The target, a bacterial RelE/ParE family toxin from a type II toxin-antitoxin system: MFAVVFTRQAKEDLRRLDKPIAQRVLNKIRWLAENISNITPQPLTGPWQGVYKLRVGPYRVLYTLQTQEQQITILLIRHRSEVYKT

The starting binder, a nanobody of 121 residues: QVQLVESGGRLVQTGGSLRLSCAASGDTHSINTMGWFRQAPGKEREFVAAINWYSGSTYYADSVAGRFTISRDNAKNTVALQMNSLKPEDTAIYYCAAHRLGNLSGTYDYWGQGTQVTVSS

In silico complex, binder last:
Amino acid sequence: MFAVVFTRQAKEDLRRLDKPIAQRVLNKIRWLAENISNITPQPLTGPWQGVYKLRVGPYRVLYTLQTQEQQITILLIRHRSEVYKT
Amino acid sequence: QVQLVESGGRLVQTGGSLRLSCAASGDTHSINTMGWFRQAPGKEREFVAAINWYSGSTYYADSVAGRFTISRDNAKNTVALQMNSLKPEDTAIYYCAAHRLGNLSGTYDYWGQGTQVTVSS
């Protein structure tokens, strides 16, 4: 199971969510940490190369992997309308 | 705000090596990715290399892969580009760029002034 670390911005994003939504996001992040070795992460492009997204309903969790440390870093939690590929 | 200052550009011979450096200052906690771009006279600016601030993962344009190495010193908020086996086509102004964590577009937010690299035949 990978350890999960949140950036300052990700913690702030999580705090702004309604409690039921925040719990769903946290549950899915826990699932990610337990299952990351068995899934194909969805990559981003451009300056977001090496960053992946996790879908939680209408929200997206942007994260990076540090596989040598078995760590997932949660960067942002945003509504899908704010997360575009260019 | 983040300020970026490049250094290290100079004239070198074909086959030579050069190390560029970029110092970041200001709100460096907001950086997601730092990278290098270059622009030769009469050409569009092109991506060279990038490093993710959190994962340390590195990415290279095909034209420089295997010859250039990007690295980061987190303690000093600097990024370096080691350029080996230089060719005349590597001649360009090299720009350091930073992508802000909160910028969800595909654009870089902050740019340095550029440093000239000239590779002679």

The site centers on the target's loop from Gly46 to Val51, which offers backbone hydrogen bonds and the rings of Pro47 and Trp48. Target strands add Thr64, Gln66, Leu75 and Leu76, and a helix presents the positively charged Arg8. All three of the nanobody's binding loops, or CDRs, take part. Numbering runs sequentially along each chain, without an antibody scheme.

Every structure and binding effect described here is a computer prediction, not a laboratory measurement. Each variant is compared with the parent sequence, meaning the best design up to that point.

## Variant 1: Thr107 and Tyr108

Serine in place of Thr107 and leucine in place of Tyr108, both in CDR3, rank far worse. In the parent sequence, Tyr108 rests against the target's Pro47, which Thr107 only grazes. Aromatic rings stack well on proline, so losing the ring is a plausible cause, but the variant has no reliable bound structure to confirm it.

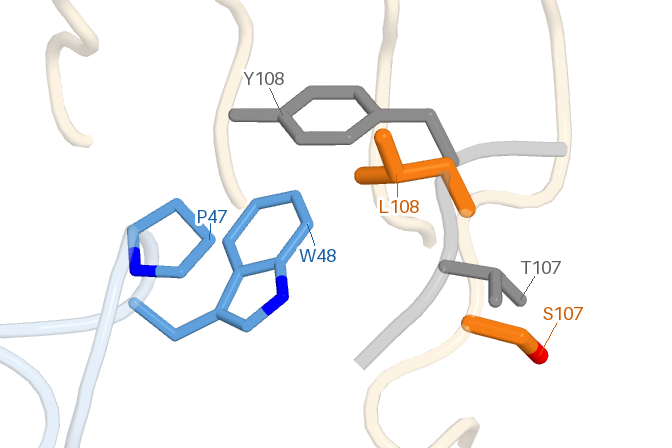
Leucine in place of Tyr108 and serine in place of Thr107, with old side chains gray, new ones orange, and the target's Pro47 and Trp48 blue. Throughout, dashed lines are the polar contacts of just the one model drawn; the text goes by what most predictions agree on, which may be fewer bonds.

## Variant 2: Thr33 and Ser55

With alanine in place of both Thr33 in CDR1 and Ser55 in CDR2, the predicted effect is negative. Thr33 normally hydrogen bonds to the backbone of target Pro47, while Ser55 touches target Thr64. Removing two hydroxyls may be costly here, although the variant's placement is too uncertain to tell.

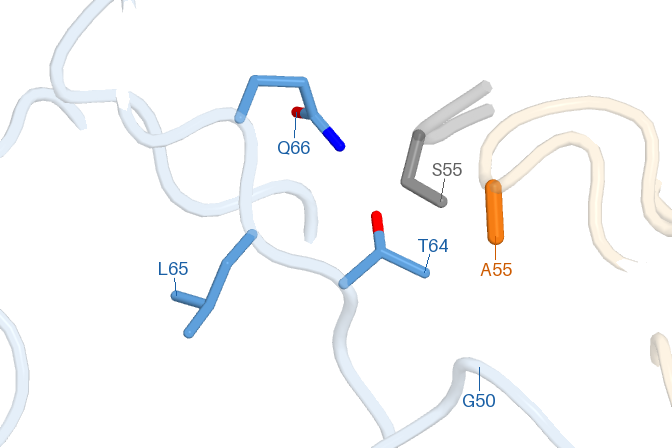
Alanine in place of Ser55, with target Gly50, Thr64 and Gln66.

## Variant 3: Asn32 and Gly102

Methionine in place of Asn32, with valine in place of Gly102, comes out behind in the prediction. CDR1's Asn32 hydrogen bonds to the target's Pro47 backbone and lies against its Trp48, while CDR3's Gly102 just brushes target Arg78. Methionine lacks asparagine's polar amide and valine restricts a flexible position. Without a dependable model of the complex, either could be responsible.

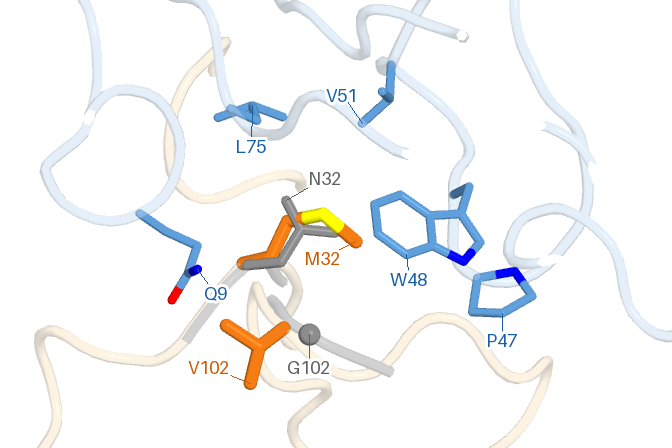
Methionine in place of Asn32 and valine in place of Gly102, with target Gln9, Pro47 and Trp48.

## Variant 4: Tyr54 and Tyr59

Arginine in place of Tyr54 and aspartate in place of Tyr59 are together predicted to be harmful. In CDR2, Arg54 keeps the backbone hydrogen bond to target Gln66 and the contact with Leu75, but loses target Thr7 and Thr73. Asp59 still meets target Gln49 but no longer bonds to Gly50. New hydrogen bonds from the binder's Asn52 and Ser57 to Gln49 apparently cannot make up for two aromatic rings.

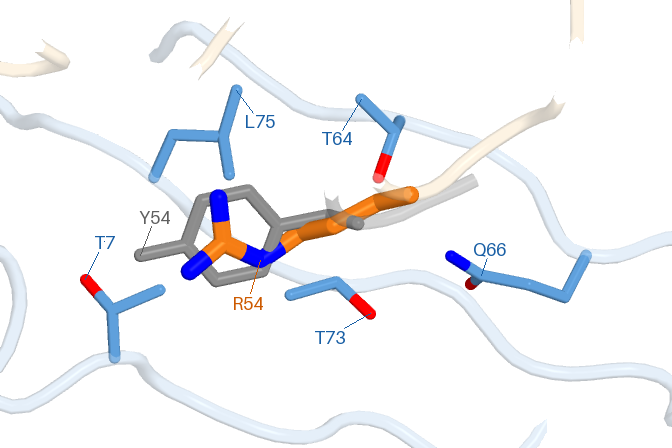
Arginine in place of Tyr54, with target Thr7, Gln66, Thr73 and Leu75.

## Variant 5: Ser105 and Thr107

A design with glutamate in place of Ser105 and asparagine in place of Thr107 is expected to be a much weaker binder. Both original CDR3 residues only skim the target around Pro47, and the variant cannot be placed reliably. Such light contacts do not explain so large a drop.

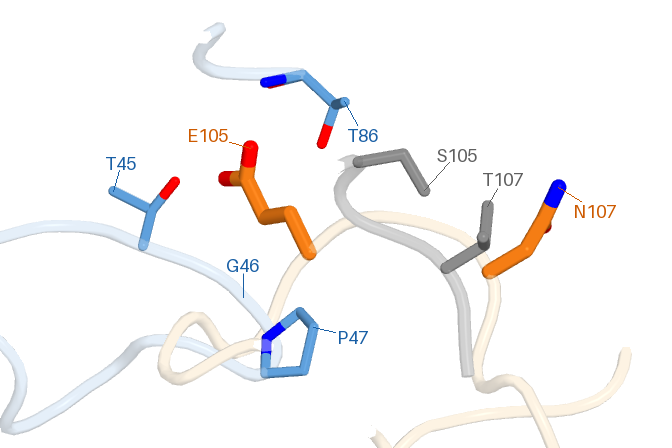
Glutamate in place of Ser105 and asparagine in place of Thr107, overlaid on the parent sequence's pose, with target Gly46, Pro47 and Thr86.

## Variant 6: His29 and Thr58

Glutamate in place of His29, with alanine in place of Thr58, ranks better and becomes the parent sequence. CDR1's His29 leans on target Arg8. Glutamate touches that arginine only lightly, but their opposite charges may attract regardless. Position 58 in CDR2 has no steady contact before or after, and elsewhere the binder's Leu101 gains contact with target Thr7.

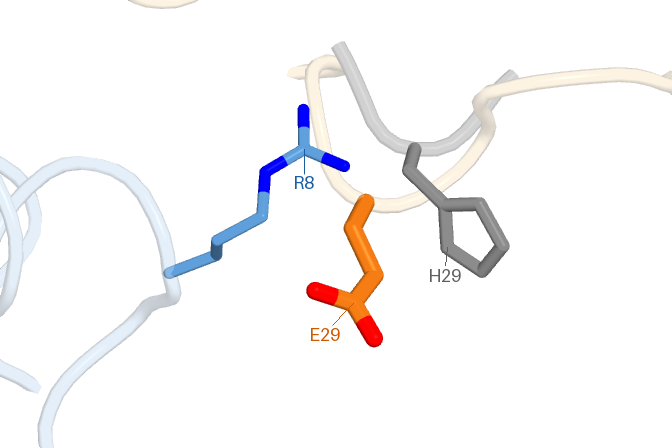
Glutamate in place of His29, with target Arg8.

## Variant 7: Thr33 and Trp53

Serine in place of Thr33 and arginine in place of Trp53 come out far ahead in the prediction, and both are carried forward. Ser33 keeps the hydrogen bond to target Pro47 and now also nestles against it. Neither residue at position 53 in CDR2 has a steady target contact.

Nearby, the binder's Asn52 gains a hydrogen bond to the Pro47 backbone. Its Ser55 leaves target Thr64 to bond with the Gln49 backbone and touch Gly50, while contacts from binder Tyr54 to target Thr73 and binder Leu104 to target Trp48 drop away. The pair seems to seat the nanobody more closely on the target loop, though neither replacement can take sole credit.

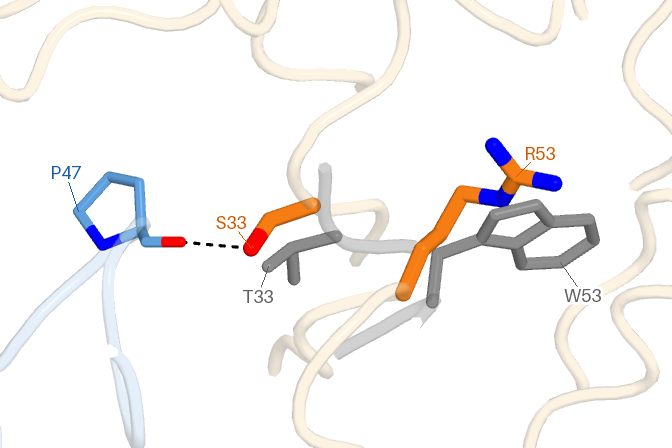
Serine in place of Thr33 and arginine in place of Trp53, with target Pro47.

## Variant 8: Gly102 and Ser105

Aspartate in place of Gly102 plus glycine in place of Ser105 is predicted to be harmless but no better, so the parent sequence stays. Asp102 grazes target Gln9 and Arg78, where Gly102 grazes Leu76 and Arg78, and no salt bridge forms. Gly105 gives up a faint contact with target Thr86.

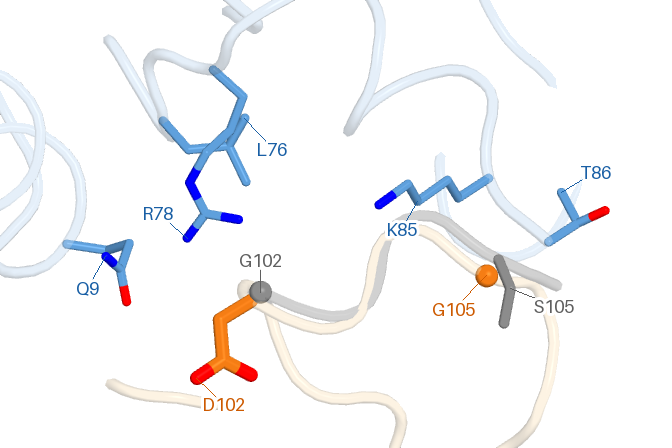
Aspartate in place of Gly102 and glycine in place of Ser105, with target Gln9, Arg78 and Thr86.

## Variant 9: Thr28 and Gly102

For isoleucine in place of Thr28 with aspartate in place of Gly102, the predicted effect is positive, and both join the parent sequence. Position 28 in CDR1 has no steady contact either way, and Asp102 again only brushes target Gln9 and Arg78. Attraction to the arginine is possible, but the same aspartate brings no net gain in variant 8, and the contacts leave the improvement unexplained.

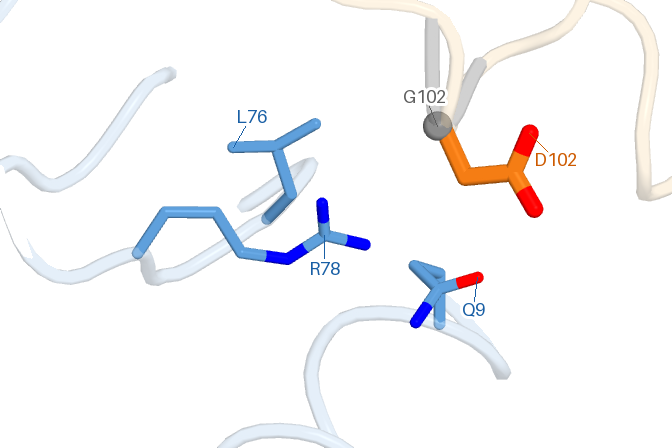
Aspartate in place of Gly102, with target Gln9, Leu76 and Arg78.

## Variant 10: Ser55 and Asp102

Glycine in place of Ser55 and glutamate in place of Asp102 rank far worse. Without its hydroxyl, position 55 loses the hydrogen bond to the target's Gln49 backbone. The binder's Ser33 also loses its packing against target Pro47, and Asn52 shifts its bond from Pro47 to Gln49. The longer Glu102 reaches target Gln9, which seems poor compensation for a disturbed grip on the loop.

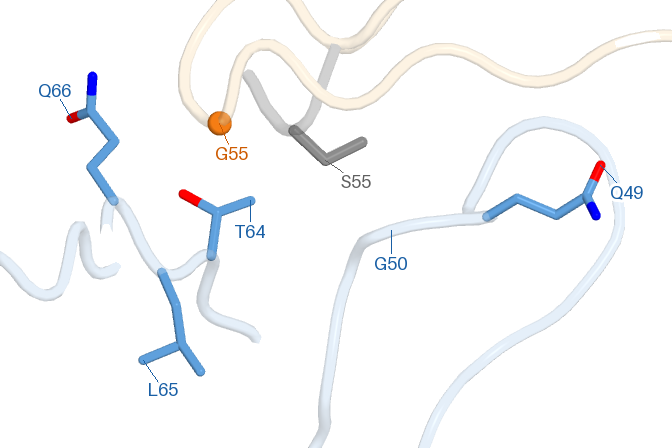
Glycine in place of Ser55, with target Gln49, Gly50 and Thr64.

## Variant 11: Ala58 and Leu101

Aspartate in place of Ala58, with arginine in place of Leu101, is predicted to be very harmful. CDR3's Leu101 fills a largely hydrophobic patch formed by target Thr7, Trp48, Leu75 and Leu76. Arginine only skims it, and the binder's Tyr54 loses its hold on target Thr7 and Gln66. Position 58 remains marginal, so a charge on this greasy surface is the likelier problem.

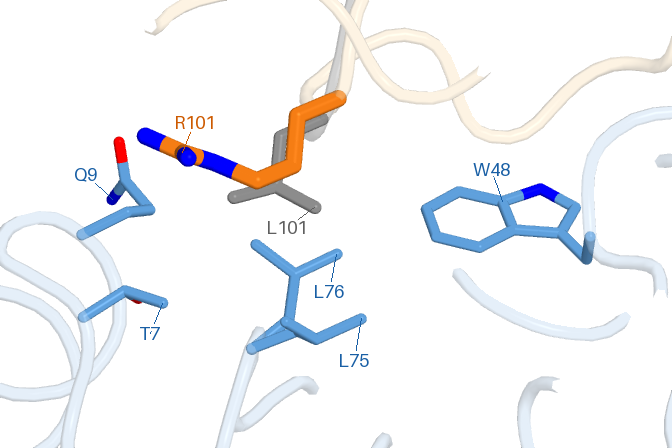
Arginine in place of Leu101, with target Thr7, Trp48, Leu75 and Leu76.

## Variant 12: Asn52 and Tyr108

With glycine in place of Asn52 and tryptophan in place of Tyr108, the design falls far behind in the prediction. Gly52 loses the hydrogen bond to target Pro47, while Trp108 still lies against that proline. The binder's Glu29, Ser33 and Leu101 each lose a contact too, suggesting that the interface loosens across all three CDRs.

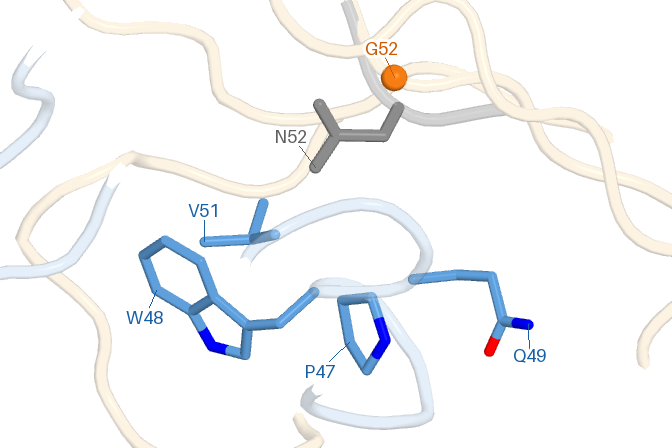
Glycine in place of Asn52, with target Pro47, Trp48 and Gln49.

## Variant 13: Ser55 and Leu101

Leucine in place of Ser55 and tyrosine in place of Leu101 are expected to give a much weaker binder. Leucine has no hydroxyl to offer the target's Gln49 backbone, and tyrosine may be too bulky for the patch beside target Trp48 and Leu75. Both ideas are inferences, since no trustworthy bound arrangement emerges.

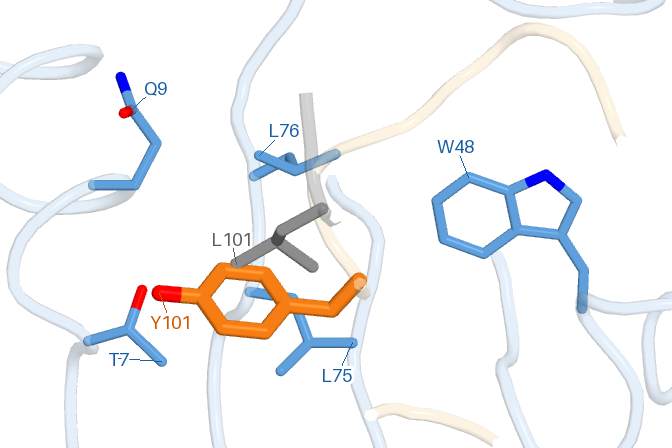
Tyrosine in place of Leu101, with target Trp48, Leu75 and Leu76.

## Variant 14: Asn52 and Tyr108 again

Aspartate in place of Asn52, with tryptophan in place of Tyr108, ranks far worse. Both original residues contact target Pro47, and the variant's own contacts are uncertain. Aspartate resembles asparagine in shape but, like glycine, has no side-chain donor for proline's carbonyl. That fits variant 12, although the shared tryptophan could also explain both results.

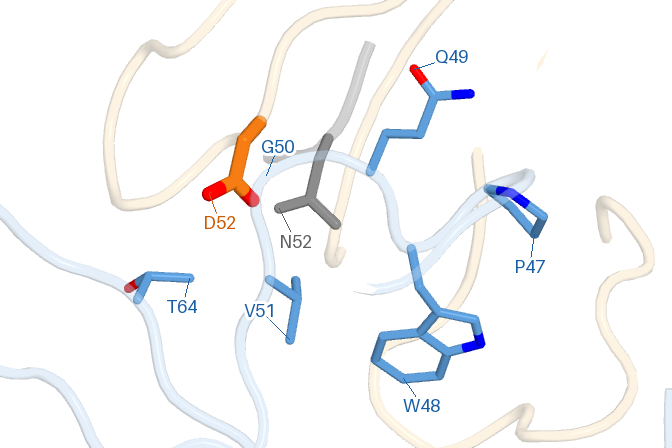
Aspartate in place of Asn52, with target Pro47, Trp48 and Gln49.

## Variant 15: Tyr59 and Ser105

Lysine in place of Tyr59 and aspartate in place of Ser105 have a negative predicted effect. Tyr59 spreads across target Gly46, Pro47 and Gln49, whereas lysine scarcely reaches Gly46. Asp105 also loosens serine's contact with target Thr86. A slender, charged chain probably covers the loop less well than a flat ring.

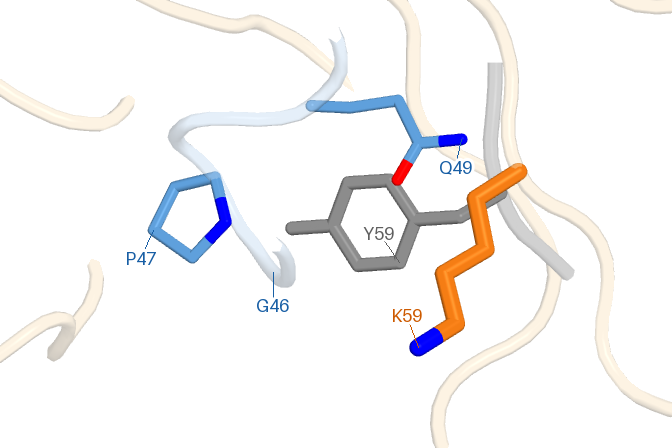
Lysine in place of Tyr59, with target Gly46, Pro47 and Gln49.

## Variant 16: Glu29 and Ala58

Histidine in place of Glu29 and threonine in place of Ala58 restore two starting residues and rank far worse. In the current parent sequence, Glu29 forms a salt bridge with target Arg8, which histidine merely grazes. Binder Leu101 also loses target Thr7. Position 58 hardly touches target Gln49 either way, so the charge pair is the likelier explanation, consistent with variant 6.

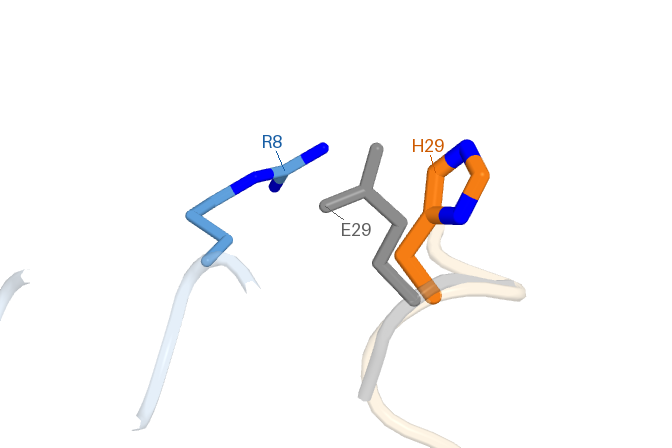
Histidine in place of Glu29, with target Arg8.

## Variant 17: Tyr59 and Asp102

Phenylalanine in place of Tyr59, with glutamate in place of Asp102, comes out behind in the prediction. The ring keeps target Gln49 but trades Gly46 and Pro47 for Gly50, and Glu102 meets target Gln9. The binder's Ser33 and Asn52 each lose a Pro47 contact. Tyrosine's hydroxyl may help position the ring, but those two losses also accompany Glu102 in variant 10.

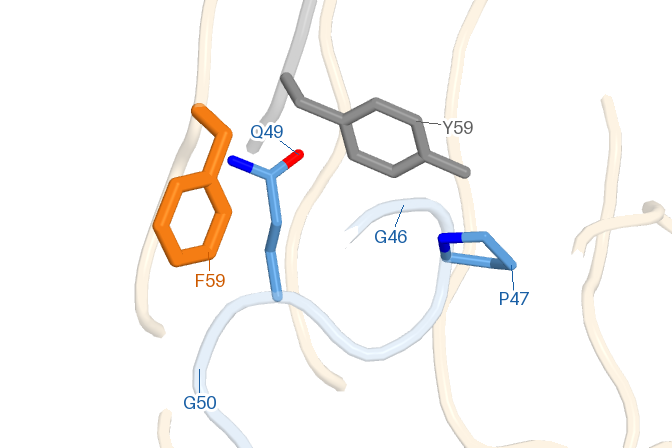
Phenylalanine in place of Tyr59, with target Gly46, Pro47, Gln49 and Gly50.

## Variant 18: Ser55 and Leu104

Threonine in place of Ser55 and phenylalanine in place of Leu104 are predicted to be strongly harmful. Thr55 keeps the bond to target Gln49 and adds Val51 and Thr64, while CDR3's Phe104 adds target Arg78 and Val83. However, binder Tyr54 loses its hydrogen bond to target Gln66, and Leu101 loses target Thr7. The extra bulk may gain local contacts by displacing its neighbors.

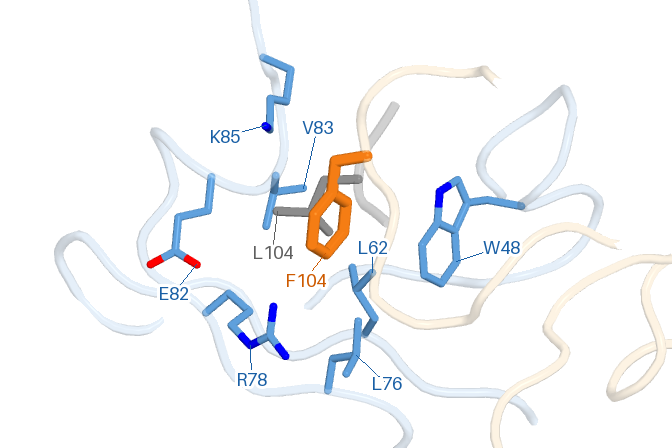
Phenylalanine in place of Leu104, with target Trp48, Leu76, Arg78, Glu82 and Val83.

## What the target wants

The best design overall is variant 9: QVQLVESGGRLVQTGGSLRLSCAASGDIESINSMGWFRQAPGKEREFVAAINRYSGSAYYADSVAGRFTISRDNAKNTVALQMNSLKPEDTAIYYCAAHRLDNLSGTYDYWGQGTQVTVSS

It carries Ile28, Glu29, Ser33, Arg53, Ala58 and Asp102, ranks far better than the start, and has a confidently predicted interface.

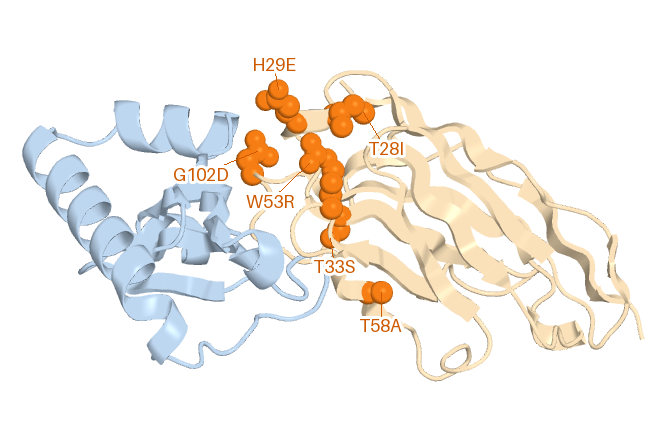
The whole final complex, with the target pale blue, the binder pale orange and side chains that differ from the start as orange spheres.

Because the replacements come in pairs, preferences at single positions are inferences. Above all, the predictions favor compact hydrogen bond donors facing the target loop's backbone: binder Asn32, Ser33 and Asn52 for Pro47, and Ser55 for Gln49. Around them they favor rings, with binder Tyr59, His99 and Tyr108 against target Pro47, and Tyr54 against target Thr7 and Leu75.

Leucines at binder positions 101 and 104 suit the hydrophobic surface around target Trp48 and Leu76. Negative charge suits target Arg8, which pairs with the binder's Asp27 and Glu29. Ile28, Arg53, Ala58 and Asp102 have little or no direct contact, so their roles remain unclear.

The predictions disfavor charged residues at binder positions 54, 59, 101 and 105, loss of the amide at 52, glutamate at 102, and every tested departure from Ser55 or Tyr108. They also argue against swapping the two leucines for aromatics, since touching more of this target need not mean fitting it better.